Scientist: How does a small helical binder grip a surface made mostly of loops, where acidic side chains and exposed backbone sit beside nonpolar patches? That is the problem at this site on a bacterial TIR domain-containing protein.

The target is: MDSINACFISYRHTGADSQQFVQAFVHELKRQLQLWLPNAPVYFDEKGLKVGDQFNEELAFELCRSACMVMFFLPLHFDINHPYCAREYKAMLELEKQRLGAGVADLQNKGLIFPVVYRGADDLPEEIKTCRHYLNFEHLIHERDFKRRECHQELYALSKQISDRYRALTNAGLIQAEPCKSFKFPDLEAIRPWLEGISPIKAFAMPGH

The starting 79-residue minibinder is: QKKTAEELYEEMYDLMLLYKERAGKEQGKPAESVPSDAFGLKDLRFRVLASPDDPAALDELDKEFDEAQKEFEKAYPAQ

Computed backbone of the complex, before any changes:
């Protein structure tokens, strides 16, 4: 299994409407990515993060072998009490630093994290709001047909940016599947100070049992 | 009749956006440059998100939201 994912889909399960939005968006994104990258899968865990203890190892492996992340933002994405999405984000930040620190000329000043905002653009953490180009889909929160002209242009642009990242990184040899078998998400304690600063809610008073 | 946490969050967020638009026009500046933490709306919508399955907490937050709406309309009436 030597394939590299075009992107990793990061999202928080919060309700049926948000789930349907993410599914419809990803369906069309996959269709458009096939025009650029016919052999590069999109990793999308539709069942969510609750697949037992092995989910951390599988998710970490798949994130590590992904060129970039498409992050569907809701305010709870960085909830300190459900920190899996925050850990995914920090893991991709580390991969981003490693990959872009190698001096890939085609990716100078380009990030590997693409926020897609379903609701709450004003509630984005300042580090994302000021340092990332994000897609604001708040005006289309009920849209399920992403082939429409308004959505098509945004998804086409996103798919091209993903394709450009994928080609530049794979051509530079900066993503290889075998080393990713030992890749791990950062521990919660390692990211806790940062996460406490940006989480929309306080940590539970009762630690996990 | 009883609002879900998502419905309350969306209403509070929409009121925050409306506040920024009206306050921006009154102050002669773009809505996006208006601070978004007015009338306690940021605290309210995050507290709603912290209580997604607690109907009593959501009812109390809805009452706090009603008071915030009244203060908003008094300060920035529709014109």

Colleague: Polar groups that lose their water need new partners, and nonpolar patches need a close fit. All structures and outcomes here are computed predictions, with no binding measured. Each candidate is compared with the reference, the best design so far.

Scientist: Take Y to F at position 13 with R to L at position 45. Binder Y13 lies against target R119, G120, D122 and E138, hydrogen bonding to E138 and the backbone of A121 and D122. Binder R45 forms a salt bridge with target D123.

Colleague: The pair comes out behind in the prediction, with no reliable pose. Losing either the hydroxyl or the positive charge could be responsible.

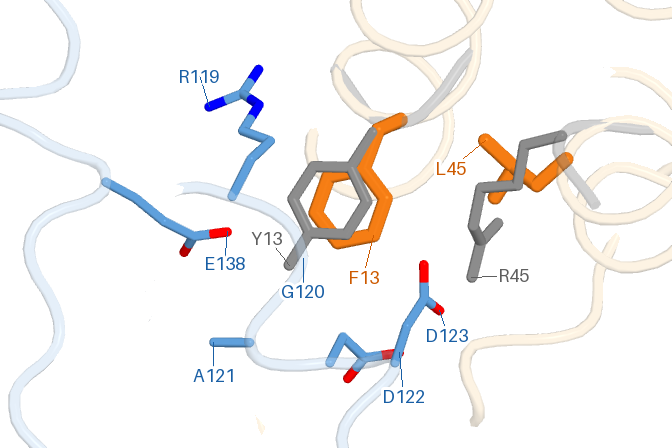
Mutations at positions 13 and 45 near target R119 to D123 and E138, with old side chains gray, new ones orange and target residues blue. Dashes in these pictures mark polar contacts in a single prediction; the description keeps to bonds found in a majority of the models.

Scientist: What about A to L at position 50, where the binder's alanine touches target I201?

Colleague: The prediction is about level. Leucine touches the same residue, so its extra bulk apparently adds little.

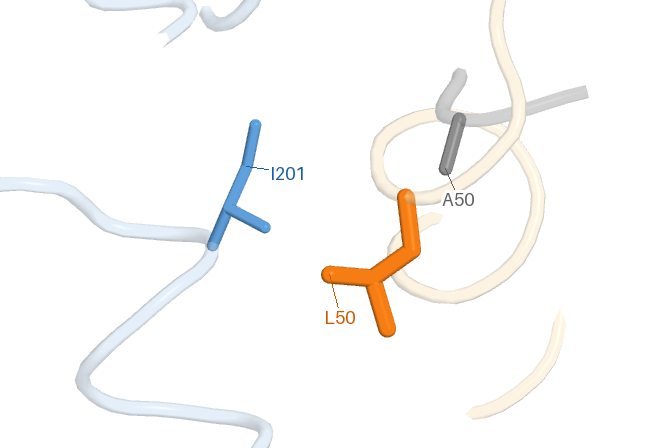
A to L at position 50, beside target I201.

Scientist: And R to H at position 45 alone, replacing the partner of target D123?

Colleague: That is a poorer predicted binder, and its placement is uncertain. Histidine is shorter and mostly neutral, so it probably cannot sustain the salt bridge.

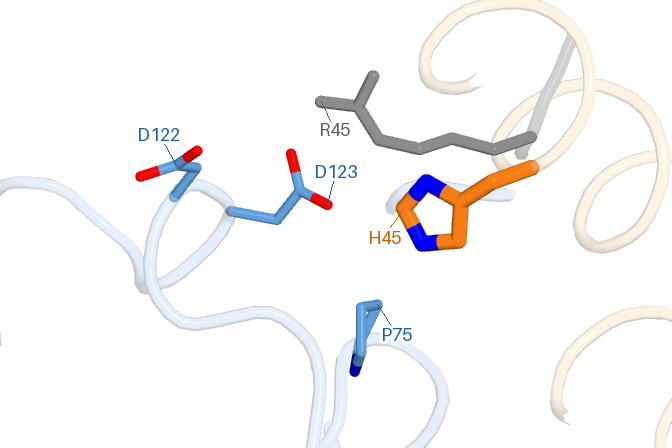
R to H at position 45, with target P75, D122 and D123.

Scientist: Binder K20 only grazes target D122. What does K to N at position 20 do?

Colleague: Predicted binding is essentially unchanged. Asparagine makes no lasting contact, while binder Y9 gains one with target G120 and binder D53 sits near the like-charged target D79. The lysine seems dispensable.

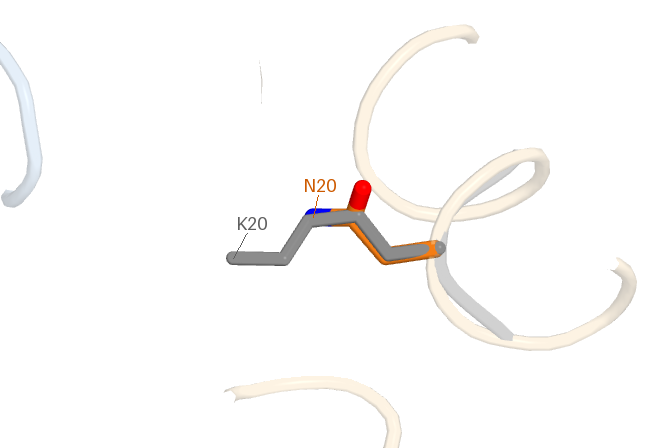
K to N at position 20 of the binder.

Scientist: Consider Y to K at position 9 with Y to N at position 13. Binder Y9 rests on target P75 and hydrogen bonds to D123, while binder Y13 lines the target loop around G120.

Colleague: The candidate underperforms in silico and has no dependable pose. Two aromatic rings go at once, so their effects cannot be separated here.

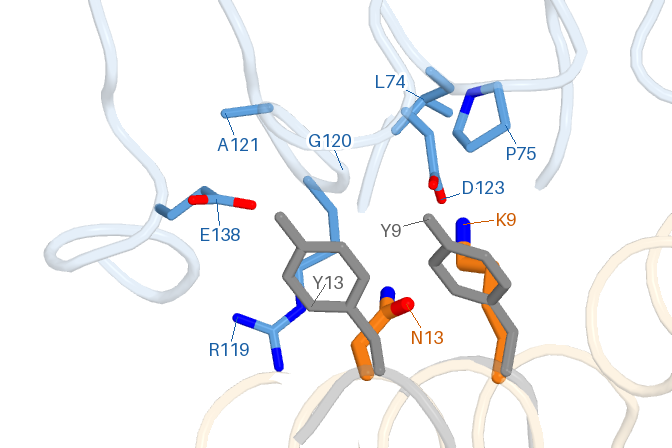
Mutations at positions 9 and 13, with target P75, R119, D123 and E138.

Scientist: Then Y to N at position 13 by itself, at that same loop?

Colleague: It is also predicted to diminish binding, with the pose unresolved. Asparagine can hydrogen bond, but probably lacks tyrosine's reach and broad face.

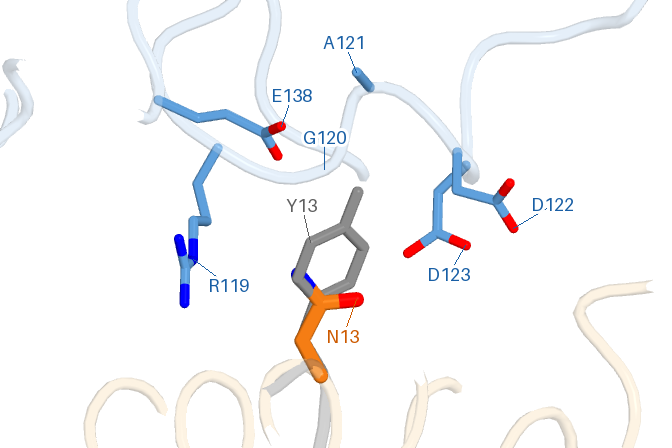
Y to N at position 13, with target R119 to D123 and E138.

Scientist: How about Y to M at position 9 with F to L at position 46? Binder Y9 meets target P75 and D123, and binder F46 lies against target D123 and P200.

Colleague: Together they are predicted to destabilize the complex, and no clear pose emerges. Both keep nonpolar character while giving up a ring, and either might be the cause.

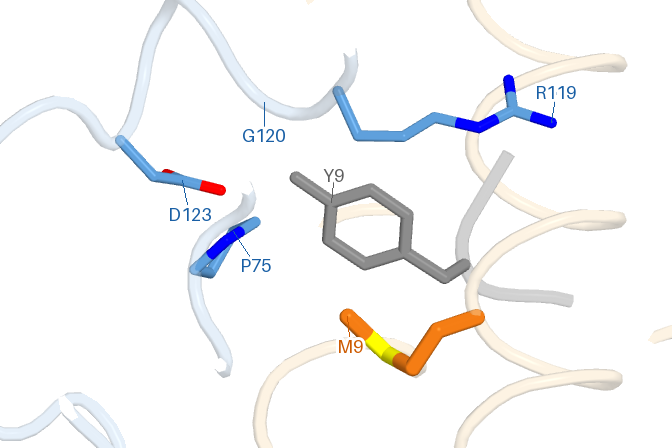
Y to M at position 9, with target P75, R119, G120 and D123.

Scientist: What of Y to L at position 13, where the tyrosine bonds to target E138 and the loop backbone?

Colleague: Leucine comes out behind in the prediction, without a settled pose. Nonpolar bulk alone seems insufficient among these polar groups.

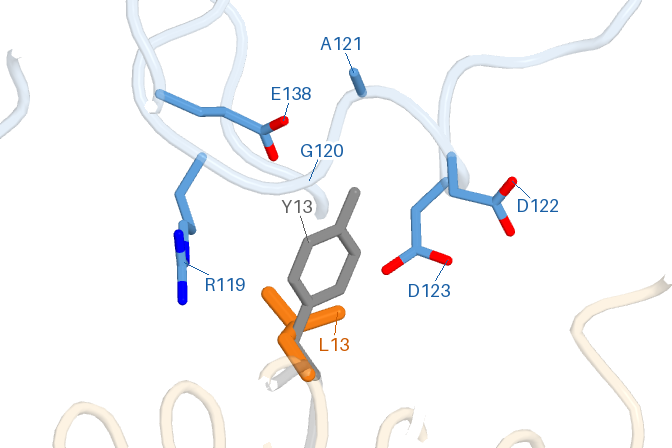
Y to L at position 13, with target R119 to D123 and E138.

Scientist: Suppose we combine Y to D at position 13 with A to E at position 50, changing the residues that touch the target's G120 loop and I201.

Colleague: It roughly ties with the reference in silico, yet has no trustworthy pose. No contacts explain the tie, so it is weak evidence that the tyrosine can be spared.

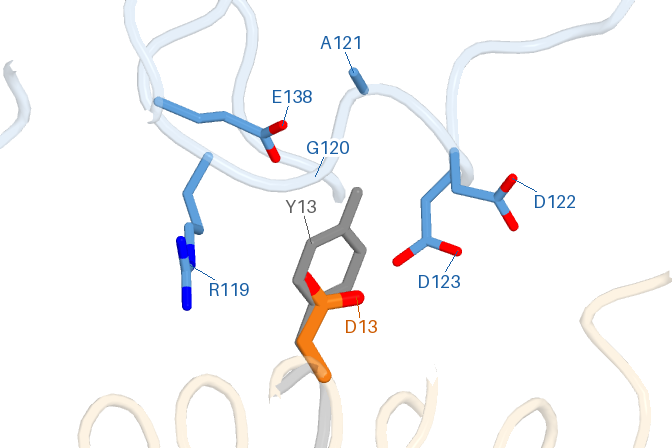
Y to D at position 13, with target R119 to D123 and E138.

Scientist: And D to P at position 14 with K to R at position 20? Binder D14 forms a salt bridge with target R119, and binder K20 brushes target D122.

Colleague: This is a poorer predicted binder with an uncertain pose. Proline removes the charge and may distort the first helix, though its effect is not isolated.

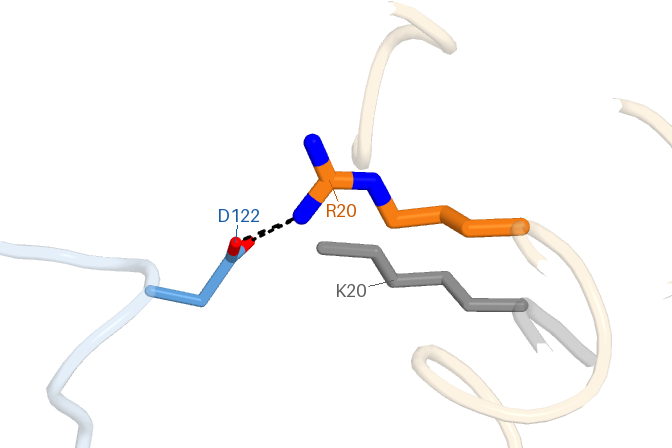
K to R at position 20, beside target D122.

Scientist: Binder E6 has no stable contact with the target. What about E to K at position 6?

Colleague: The prediction hardly moves, although lysine forms a salt bridge with target D17. Perhaps the pairing only just repays the cost of shedding water.

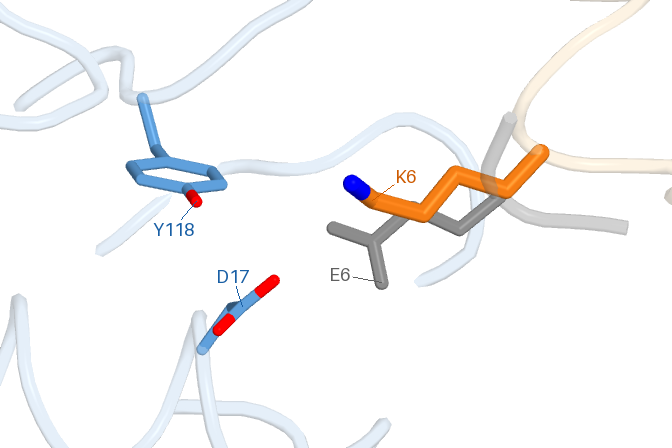
E to K at position 6, with target D17 and Y118.

Scientist: What happens with Y to N at position 9, where the tyrosine spans target P75 and D123?

Colleague: It underperforms in silico, with no convincing placement. A small amide probably cannot cover the proline and also reach the aspartate.

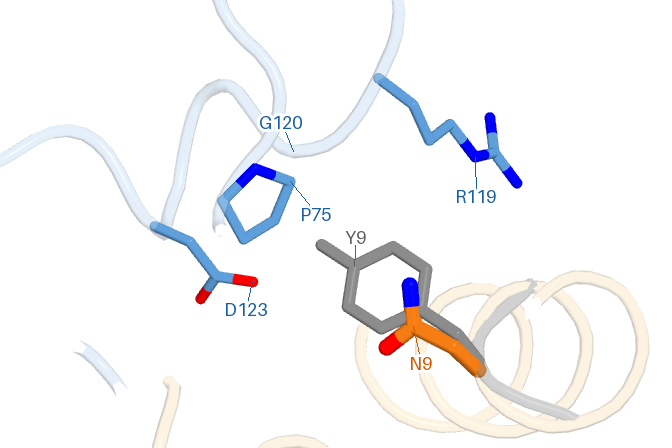
Y to N at position 9, with target P75, R119, G120 and D123.

Scientist: Take S to Y at position 36 with R to E at position 45. Binder S36 hydrogen bonds from a loop to target D122, and binder R45 pairs with target D123.

Colleague: The combination is predicted to diminish binding and leaves the pose in doubt. Glutamate may repel those aspartates, or tyrosine may crowd them.

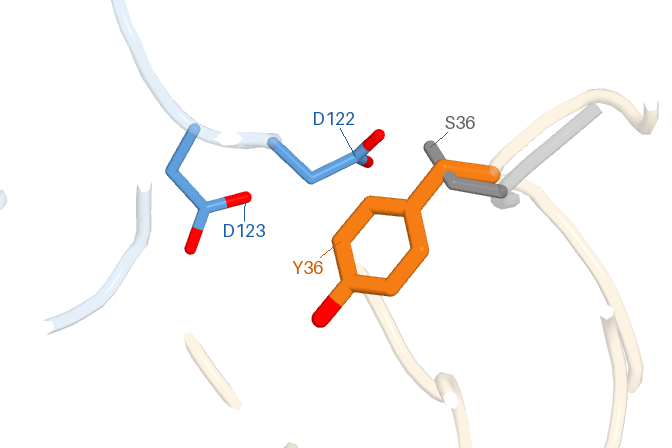
S to Y at position 36, with target D122 and D123.

Scientist: And Y to M at position 9 on its own, again facing target P75 and D123?

Colleague: It comes out behind in the prediction, with no firm pose. Since asparagine also loses here, the position seems to need ring and hydroxyl together. This mutation could account for the earlier loss when paired with L46.

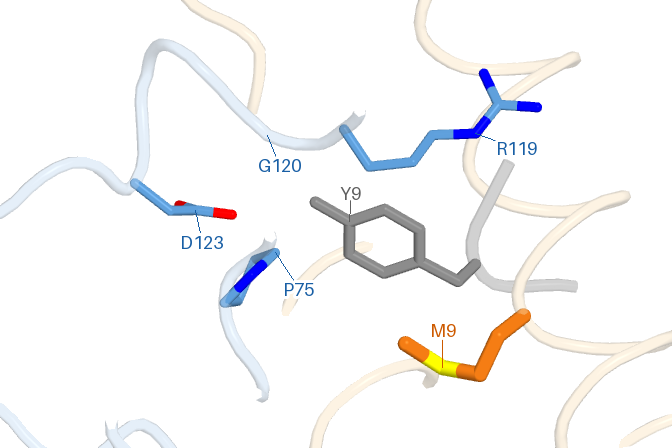
Y to M at position 9, with target P75, R119, G120 and D123.

Scientist: What about E to Q at position 6 with S to Y at position 51? Neither original residue holds a steady contact with the target.

Colleague: That candidate outperforms in silico and becomes the reference. Binder Q6 rests against target T14, while binder Y51 finds no consistent partner. Removing a negative charge near target D17 might help, but lysine does that too without a gain, and neither mutation is tested alone.

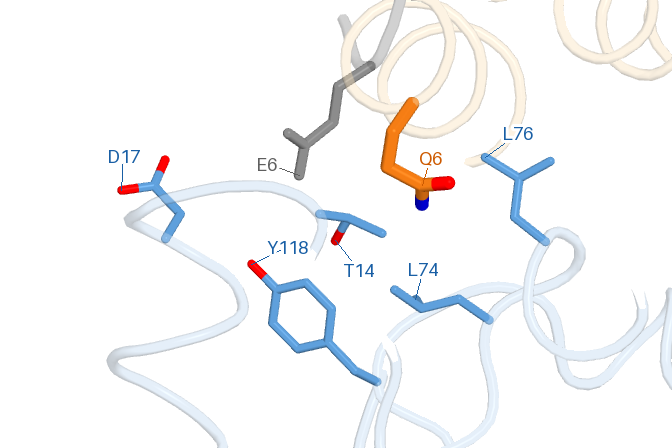
E to Q at position 6, with target T14, D17, L74 and L76.

Scientist: On that background, what does F to L at position 46 do? Here the phenylalanine touches target D123.

Colleague: It is predicted to stabilize the complex, so it is kept. Leucine touches both D123 and P200. Binder Q6 also gains target L76, binder M16 meets target D122, and binder K42 hydrogen bonds to the D122 backbone. The smaller side chain may let the helices settle closer.

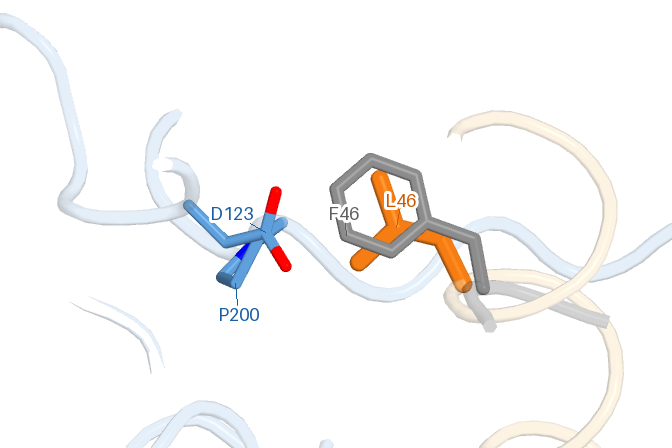
F to L at position 46, with target D123 and P200.

Scientist: And D to P at position 43, in the second helix, where the aspartate just skims target F204?

Colleague: It is a better predicted binder and joins the reference. Proline has no steady target contact, but binder Y13 gains packing on target R119 and binder L46 on target P75. Binder M16 loses target D122, and binder E10 nears the like-charged target D17. The benefit may be indirect, through a change in local backbone shape.

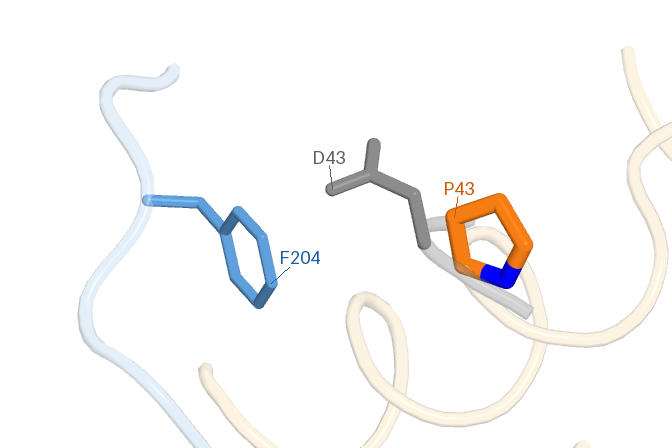
D to P at position 43, near target F204.

Scientist: What about K to P at position 2 with E to A at position 67? They sit in the binder's opening loop and third helix, and neither has a regular target contact.

Colleague: The pair comes out ahead in the prediction and is carried forward. The new residues make no steady contact either, so the interface does not explain the gain.

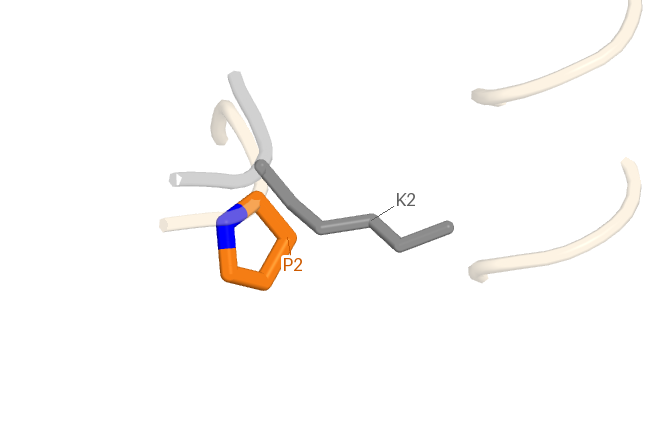
K to P at position 2 of the binder.

Scientist: Which design is best overall?

Colleague: That one, carrying P2, Q6, P43, L46, Y51 and A67. It is a far better predicted binder than the start, with a confidently modelled interface.

Its sequence is: QPKTAQELYEEMYDLMLLYKERAGKEQGKPAESVPSDAFGLKPLRLRVLAYPDDPAALDELDKEFDAAQKEFEKAYPAQ

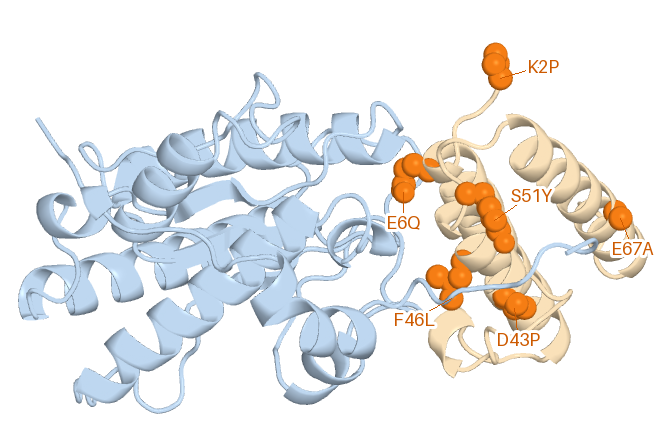
The final complex, with the target pale blue, the binder pale orange and the mutated side chains as orange spheres.

Scientist: So what does this target want from a binder?

Colleague: The predictions favor tyrosines at binder positions 9 and 13, combining packing with hydrogen bonds. Y9 spans target P75 and D123, and Y13 engages the R119 to D122 loop and E138. Around them, the final model pairs binder K42 and R45 with target D122 and D123, binder S36 with target D122, and binder D14 with target R119.

Leucine is favored over phenylalanine at binder position 46, against target P75 and P200, with binder L49 covering target P75, L76 and I201. At the edges, binder Q6 lies against target T14, A16, L74 and L76, while binder Y51 ends up touching target M206 and bonding to the F204 backbone. Proline at binder position 43 is favored without a direct contact.

The predictions argue against replacing either central tyrosine or removing the positive charge at position 45. They give little reason to add bulk at position 50 or a lysine at position 6 merely to make a salt bridge.